Changes to an antibody Fv against a penicillin-binding protein domain

The target was the penicillin-binding protein transpeptidase domain-containing protein from the Parcubacteria group.

Target sequence: MSVAVAAKTGTAQVPKKGCSDCYNIWISAFAPYEDPKIVLIIMLEDVEGKLSGVVVPVAKEILNWYFSK

Starting Fv, numbered sequentially along each chain: VH: EVQLVESGGGVVQPGRSLRLSCAASGFTLNKYPTHWVRQAPGKGLEWVAVINGPAGLIYYADSVKGRFTISRDNSKSTLYLQMNNLRAEDTAVYYCARQPIVETGGIPEFQDYFDYWGQGTLVTVSS VL: QSVLTQPPSVSAAPGQKVTISCSGSSSNIGINDVSWYQQLPGTAPKLLIYDNNERPSGIPDRFSGSKSGTSATLGITGLQTGDEADYYCGTSEDSFGSRVFGGGTKLTVL

Computed backbone of the complex, before any changes:
């Protein structure tokens, strides 16, 4: 990634029928880290298993797009 | 070796000012969020302020907004807390603390804990 | 008044076990990881548990942590007199700003 990013993830367990191990997964990100121009917040709803890292690639793809054009 | 060393505490009268310093070594100060946390005698820990990363984003607890100013001098690797209009309730040991950054998928991720603390410096606000 | 709620004190005999609870809300513990700090008398806090259940190097495995919903628990087994200390839970309230702590729990080993 050509632009430095700062991020914070969060994971909240949610009750859901048929899924005893489901989570809402959050990322809050700002970029560039040195002089922020954009804040990005993404939530993935009802993710099975605690996979907080899955939201990171999504955020990277969006920010790469934003700063490339 | 990461170290944080606070100084500048003392006894002051209400309404006066005091500036605390936190000398940081073993890491690049402006790459990590660094915080002030205080503890009144016989009481618990209370978060006070943070200055974040190279951009220097700053946040304060409501109890100190408008009276306290966090700052840093990266060339001296020193964090500061300027405390104005001091009150008896500001009496506490003041700690500086580092919030780690961990890379996840190539992105620096802010963490929910403090990995290093200084030894603290006592501020007493008393007539 | 602390944002996170801990019992003010707990006690047990050497060799026994204790748990210390930490109760928060959806805005802090519910979404963020919990850390625990040990403060021995006259000293600064020291990181004991991070990421809910991880131990830093040098912390023995008789210290453990867990999180469920908006609550967290510190477990200490094989109690030793050197474990007498104040214990604090902590977490984030904001992504990049404020942090919150429990009111602290004094552990006495009788």
């Amino acid at each position: 990634m050509s632009v430095a990013v700062a991020a914070k993830t969060g994971t909240a367990q949610v009750p859901k029928k048929g899924c005893s191990d489901c989570y809402n997964i959050w990322i809050s990100a700002f970029a560039p880290y040195e002089d922020p121009k954009i804040v990005l917040i993404i939530m993935l709803e009802d993710v099975e298993g605690k996979l907080s890292g899955v939201v990171v690639p999504v955020a990277k793809e969006i920010l790469n797009w934003y700063f490339s054009k | 070796e990461v170290q944080l060393v606070e100084s500048g505490g003392g006894v002051v009268q209400p309404g006066r000012s005091l500036r605390l310093s936190c000398a940081a070594s073993g890491f690049t100060l402006n790459k990590y969020p660094t915080h002030w946390v205080r503890q009144a005698p016989g009481k618990g820990l209370e978060w006070v302020a943070v200055i974040n990363g190279p951009a220097g984003l700053i946040y304060y607890a409501d109890s100190v907004k408008g009276r306290f100013t966090i700052s840093r001098d990266n060339s001296k690797s020193t964090l500061y807390l300027q405390m104005n209009n001091l009150r008896a309730e500001d009496t506490a040991v003041y700690y500086c603390a580092r919030q780690p950054i961990v890379e996840t998928g190539g992105i620096p991720e802010f963490q929910d804990y403090f990995d290093y603390w200084g030894q603290g410096t006592l501020v007493t606000v008393s007539s | 008044q602390s944002v996170l709620t801990q019992p003010p004190s707990v006690s047990a005999a050497p060799g026994q076990k204790v748990t210390i609870s930490c109760s928060g809300s959806s805005s802090n513990i519910g979404i963020n990881d919990v850390s625990w700090y040990q403060q021995l008398p006259g000293t600064a806090p020291k990181l004991l548990i991070y990421d809910n259940n991880e131990r830093p190097s040098g912390i023995p495995d008789r210290f453990s942590g867990s999180k469920s919903g908006t609550s967290a628990t510190l477990g200490i087994t094989g109690l030793q007199t050197g474990d007498e200390a104040d214990y604090y839970c902590g977490t984030s309230e904001d992504s990049f700003g404020s942090r919150v702590f429990g009111g602290g729990t004094k552990l006495t080993v009788l």

All structures and binding effects here were predicted by computation, and none was measured.

1. The heavy I101L/E109I variant was predicted to bind better than the starting design. In CDR-H3, E109 had hydrogen-bonded to target T9. I109 gave up that bond but lay against both A7 and T9, a strand surface that plausibly suited a nonpolar side chain. Position 101 lost its faint contact with target Y33. Neither change was isolated, and both were carried forward.

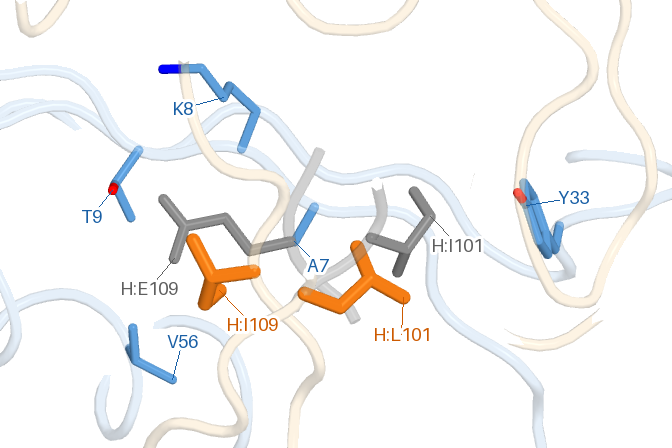
Heavy I101L/E109I with target A7, T9 and Y33, showing old side chains in gray, new ones in orange and target residues in blue. Throughout, dashed lines are the polar contacts of just the one model drawn; a bond that most other predictions lack is treated as absent in the text.

2. Predicted binding under heavy G106W was severely impaired. G106, in CDR-H3, had only grazed the target helix at K60, and with tryptophan there the complex could not be modelled reliably. The large ring may have lacked room or distorted the loop. G106 stayed.

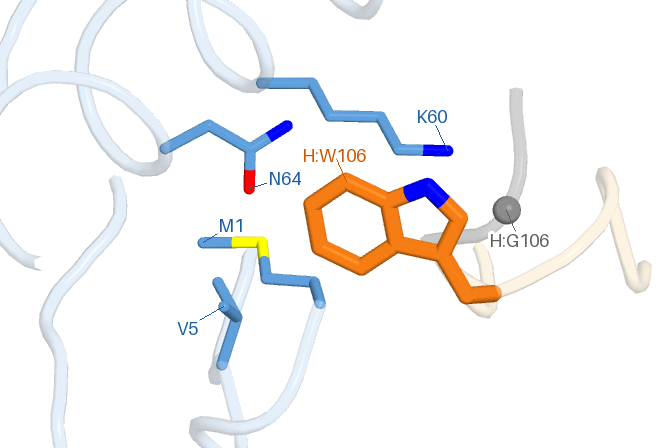
Heavy G106W laid onto the earlier complex, near target V5 and K60.

3. With heavy F110Y/light N32V, computed binding deteriorated sharply relative to the running best. Heavy F110 had made a backbone hydrogen bond with target A7 and rested against K8, while light N32, in CDR-L1, had hydrogen-bonded to K8. The variant gave no dependable complex. Valine could not supply that side-chain bond, but either change might have been responsible, and both were dropped.

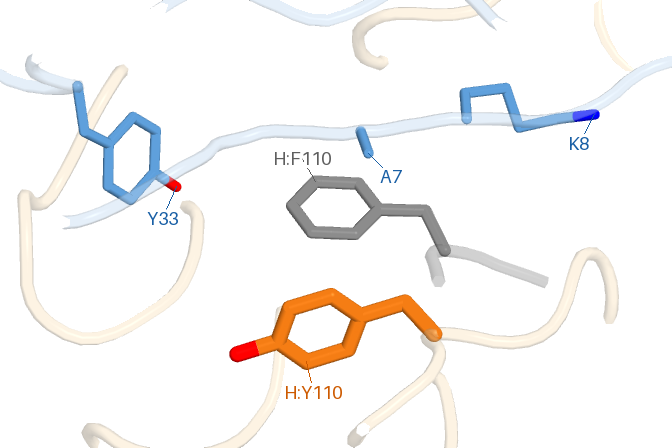
Heavy F110Y laid onto the earlier complex, near target A7, K8 and Y33.

4. Heavy A55G was expected to match the running best as a binder. In CDR-H2, A55 had only brushed target loop residues Y33 and E34. G55 formed a backbone hydrogen bond with E34, perhaps helped by glycine's flexibility, and heavy P108 gained contact with target V5. These additions brought no clear advantage, and the change was not kept here.

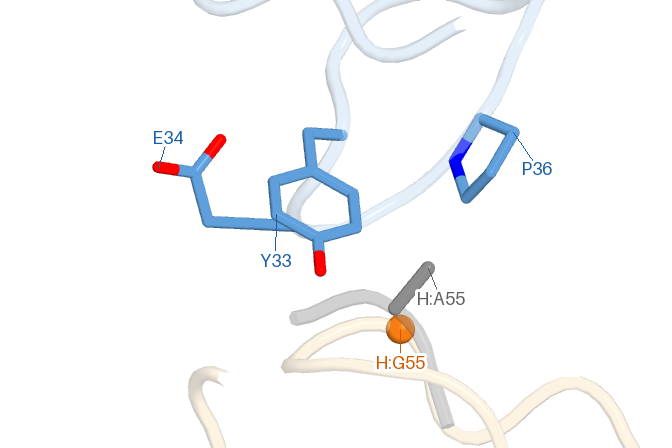
Heavy A55G near target Y33, E34 and P36, with the old binder laid onto the new complex.

5. The heavy A55T/light F96Y variant was modelled as a worse binder than the running best. Heavy T55 settled against target Y33 and P36, more closely than alanine had. Light F96, in CDR-L3, had lain against target A7, K8 and F30, whereas Y96 held no consistent contact. A hydroxyl may have fitted that partly nonpolar site poorly, though the changes were not separated. Neither was kept.

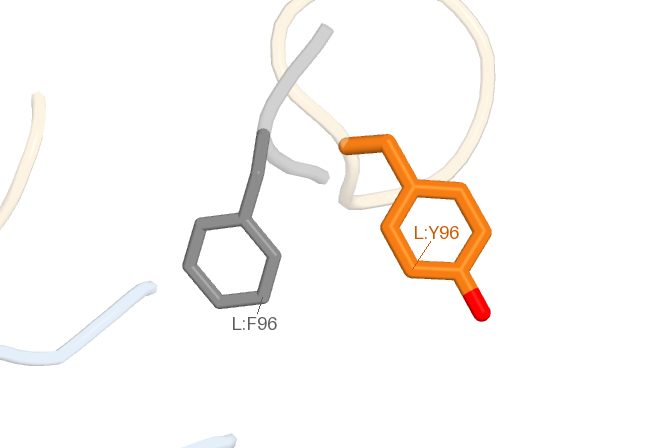
Light F96Y, with the old binder laid onto the new complex and no target residue near enough to draw.

6. Under heavy N52I/A55G, predicted binding improved. In CDR-H2, N52 had made no lasting contact, while I52 lightly touched target F30 and Y33. G55 again bonded to the E34 backbone. Heavy L57 also gained contact with target P36, and heavy I107 with A6. Since A55G alone had been neutral, the gain probably came from placing isoleucine near the aromatic rings, alone or together with the glycine. Both changes entered the running best.

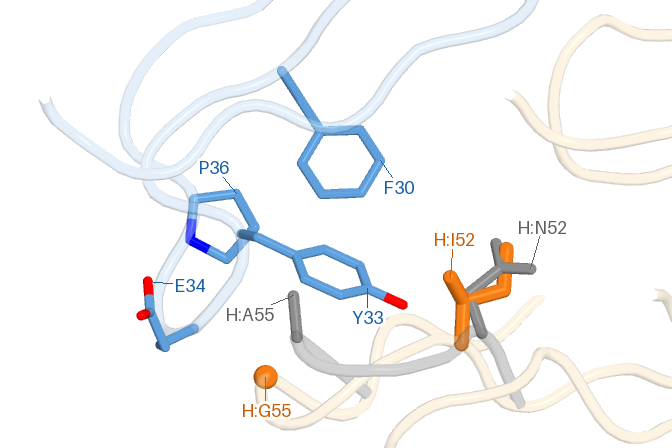
Heavy N52I/A55G near target F30, Y33, E34 and P36, with the old binder laid onto the new complex.

7. For heavy L57P/I109F, computed binding fell far below the running best. L57, in CDR-H2, had covered target F30 and P36, but proline scarcely reached F30. F109 extended its predecessor's contacts with A7 and T9 to K8, I27 and V56, while heavy I107 lost A6 and V56. The ring may have crowded I107, or proline may have disturbed CDR-H2. Both changes were discarded.

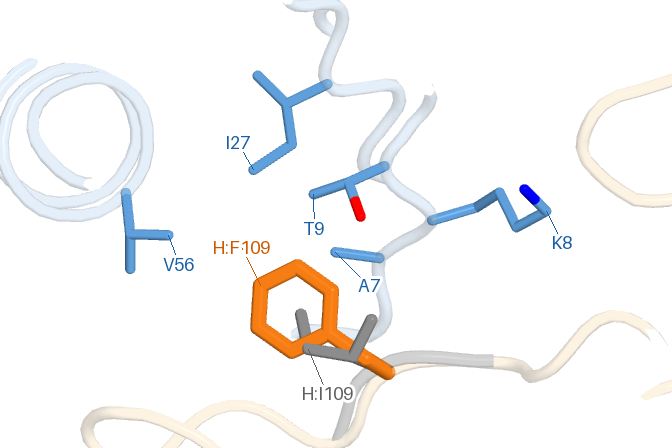
Heavy I109F with target A7, K8, T9, I27 and V56.

8. Heavy P108Y was predicted to outperform the running best. P108 had rested against target A6 and bonded to the A7 backbone. Y108 kept that bond, added a backbone hydrogen bond with V5, and laid its ring against Y33. Proline lacks a backbone NH, so replacing it probably let CDR-H3 pair more fully with the target strand. The gain came despite looser contact of heavy I107 with A6 and of heavy I109 with A7 and T9. Y108 was carried forward.

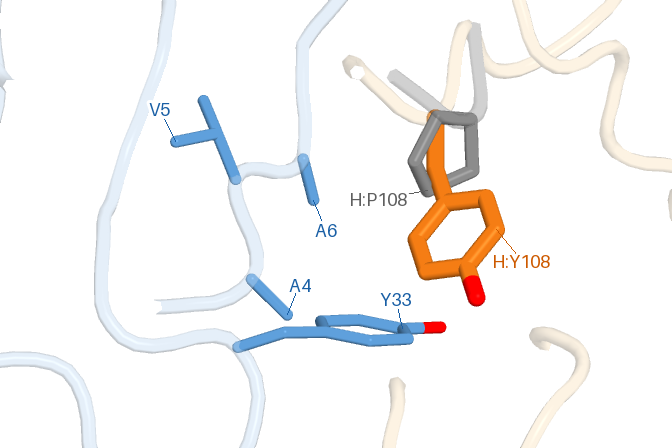
Heavy P108Y with target A4, V5, A6 and Y33.

9. The heavy G106A/Y108W variant was modelled as about as good a binder as the running best. Where G106 had grazed target K60, A106 bonded to the V5 backbone. W108 retained the backbone bonds with V5 and A7 but lost the Y33 contact. Light F96 gained target A6, while heavy G105 lost its bond to K60 and heavy I107 lost V56. Gains along the strand may have offset the losses. Neither change was adopted.

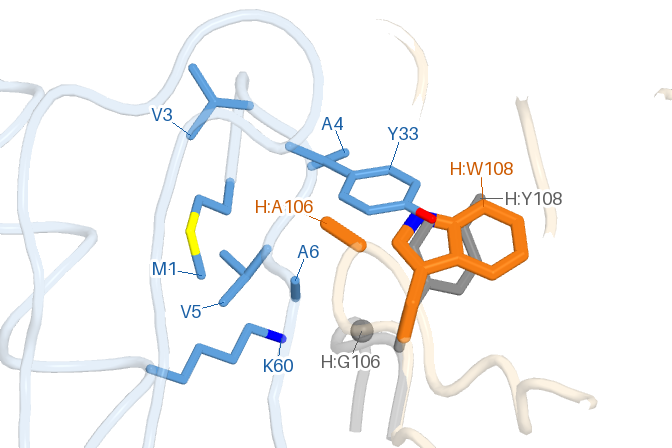
Heavy G106A/Y108W with target V5, A6, Y33 and K60.

10. Predicted binding under heavy I52S/I109S was greatly impaired. I52 had lightly touched target F30 and Y33, and I109 had skimmed A7, T9 and V56. S52 made no stable contact, and S109 only brushed A7. Heavy G55, L57 and I107 also lost their hold on target E34, P36 and V56, respectively. One or both isoleucines may have supported neighbouring residues in a way that small, polar serine could not. Both were retained.

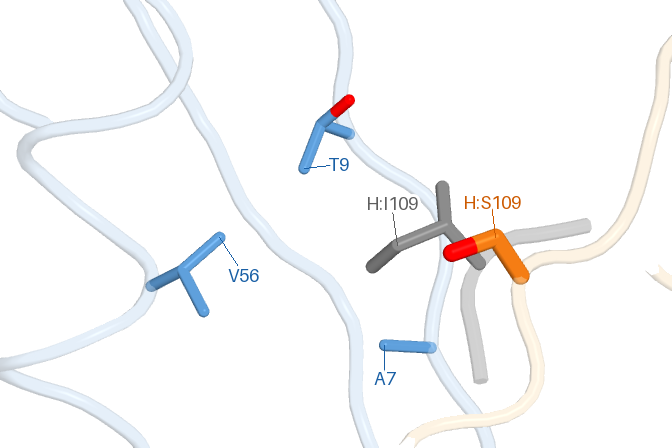
Heavy I109S with target A7, T9 and V56.

11. With heavy G105T/F110Y, computed binding deteriorated greatly. T105 kept the glycine's backbone hydrogen bond to target K60. Y110 preserved the A7 backbone bond and the contacts with A6 and F30, but lost F110's contact with Y33, and light S95 no longer lay against target K8. These modest shifts did not fully explain the drop. F110Y had now appeared in two much weaker variants, which made its hydroxyl a suspect, although it was never tried alone. Both changes were dropped.

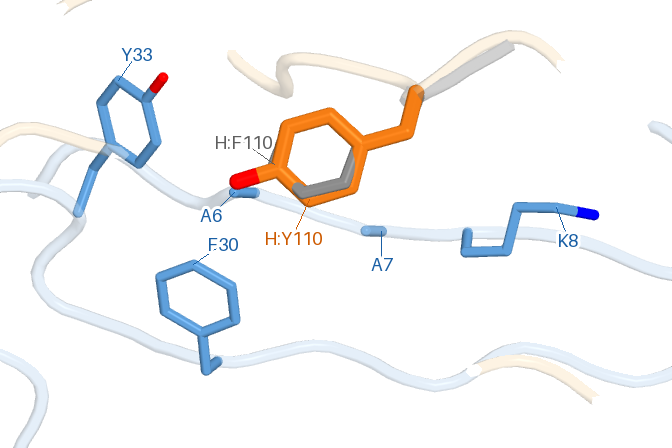
Heavy F110Y with target A6, A7, K8, F30 and Y33.

12. Heavy Y32R/G55W was expected to bind about as well as the running best. In CDR-H1, arginine lost the slight contact that Y32 had made with target Y33. W55 exchanged the E34 backbone bond for contact with P36, which heavy L57 lost. The target loop therefore seemed able to accommodate a large ring at 55, without net benefit in this pairing. The running best was unchanged.

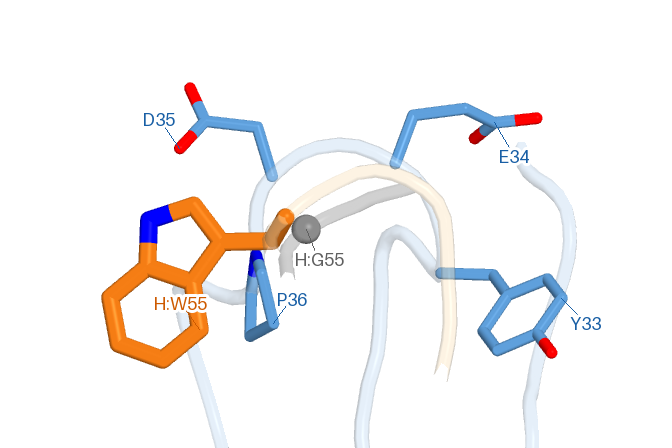
Heavy G55W with target Y33, E34, D35 and P36.

13. The heavy F110D variant was predicted to be a far worse binder than the running best. D110 kept the A7 backbone bond and formed a salt bridge with target K8, but gave up the ring's contacts with A6, F30 and Y33. Around K8, light S92 gained a hydrogen bond, light N32 lost its own, light S95 lost its nonpolar contact, and the positive charge of light R99 came close. Heavy I107 also lost target V56. The new charge pair apparently could not replace the hydrophobic ring, and F110 stayed.

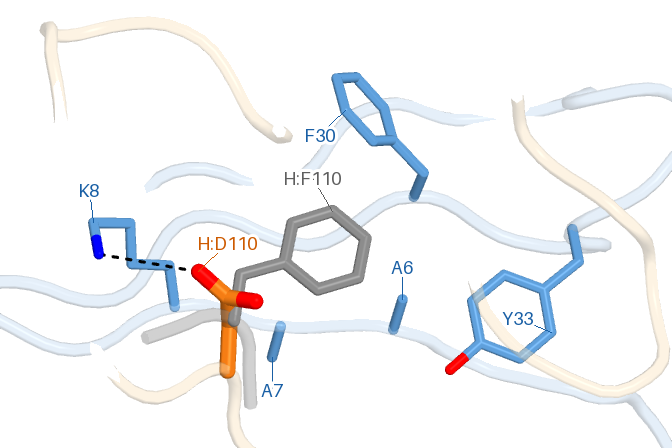
Heavy F110D with target A6, A7, K8, F30 and Y33.

14. Modelled binding under heavy T104H was essentially preserved. Threonine and histidine alike made only glancing contact with target V56, suggesting that this CDR-H3 side chain lay at the margin of the interface. The change was not kept.

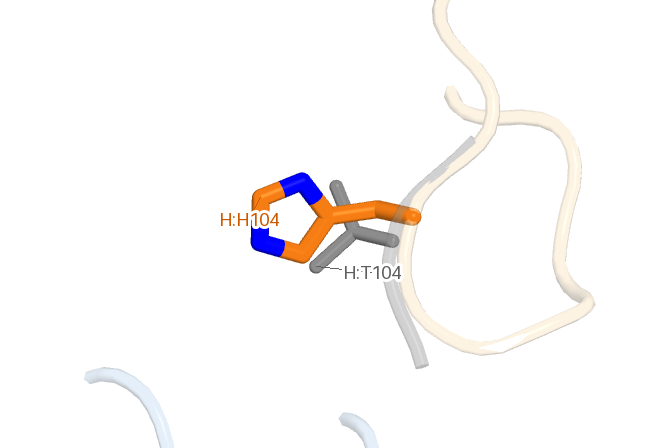
Heavy T104H, with no target residue near enough to draw.

15. With heavy I107T, predicted binding remained about level with the running best. I107 had spanned target V5 on the strand and V56 and K60 on the helix. The smaller T107 held only V5, but heavy I109 closed in on V56, possibly compensating. I107 was retained.

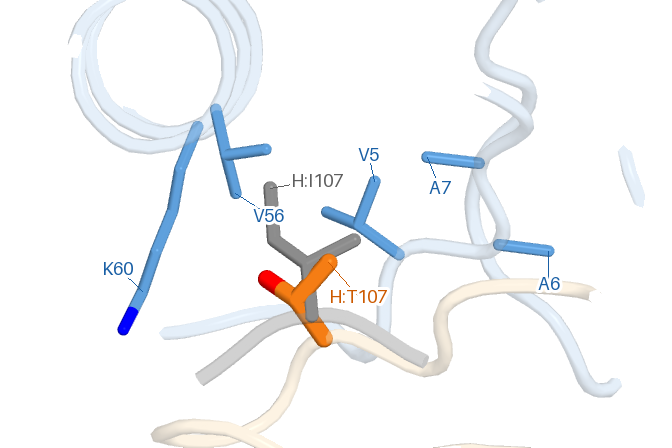
Heavy I107T with target V5, V56 and K60.

16. Heavy L57V/G105P was expected to match the running best. The shorter V57 kept contact with target F30 but lost P36. P105 retained the backbone hydrogen bond to K60, consistent with a bond made through the carbonyl, which proline still offers. Neither change was carried forward.

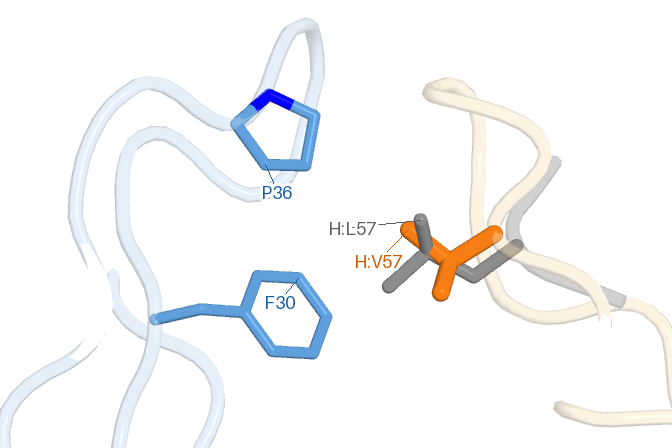
Heavy L57V with target F30 and P36.

The best design overall came from variant 8 and carried heavy N52I/A55G/I101L/P108Y/E109I, with the light chain unchanged. It was predicted to bind far better than the starting design, and its interface was modelled with confidence.

Final Fv: VH: EVQLVESGGGVVQPGRSLRLSCAASGFTLNKYPTHWVRQAPGKGLEWVAVIIGPGGLIYYADSVKGRFTISRDNSKSTLYLQMNNLRAEDTAVYYCARQPLVETGGIYIFQDYFDYWGQGTLVTVSS VL: QSVLTQPPSVSAAPGQKVTISCSGSSSNIGINDVSWYQQLPGTAPKLLIYDNNERPSGIPDRFSGSKSGTSATLGITGLQTGDEADYYCGTSEDSFGSRVFGGGTKLTVL

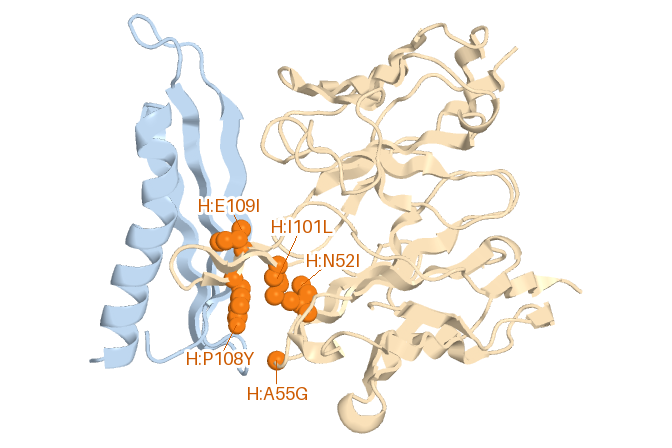
The whole final complex, with the target in pale blue, the binder in pale orange and side chains that differ from the start as orange spheres.

For this target, the predictions favored a CDR-H3 that paired with the strand at V5 and A7 through the backbones of heavy 108 and 110. Position 108 did best with an aromatic residue in place of proline, and 110 with phenylalanine against target A6, F30 and Y33. Target K8 was held by a salt bridge from heavy D112, a hydrogen bond from light N32, and contacts from light S95 and F96, with F96 also covering A7, S28 and F30. Light I31 bonded to the target T11 backbone. Heavy D112 and light I31 and S95 were never varied.

The predictions also favored isoleucine at heavy 52 and 109, though neither was isolated, a small residue at 106, and leucine or valine at 57 against target F30. Heavy 55, 104 and 107 accepted some substitutions, and 105 accepted proline alongside L57V. The clearest changes to avoid were tryptophan at heavy 106 and aspartate at 110. Heavy F110Y, G105T, L57P, I109F, I52S, I109S and A55T, and light N32V and F96Y, were disfavored only in pairs, so their individual costs remained uncertain.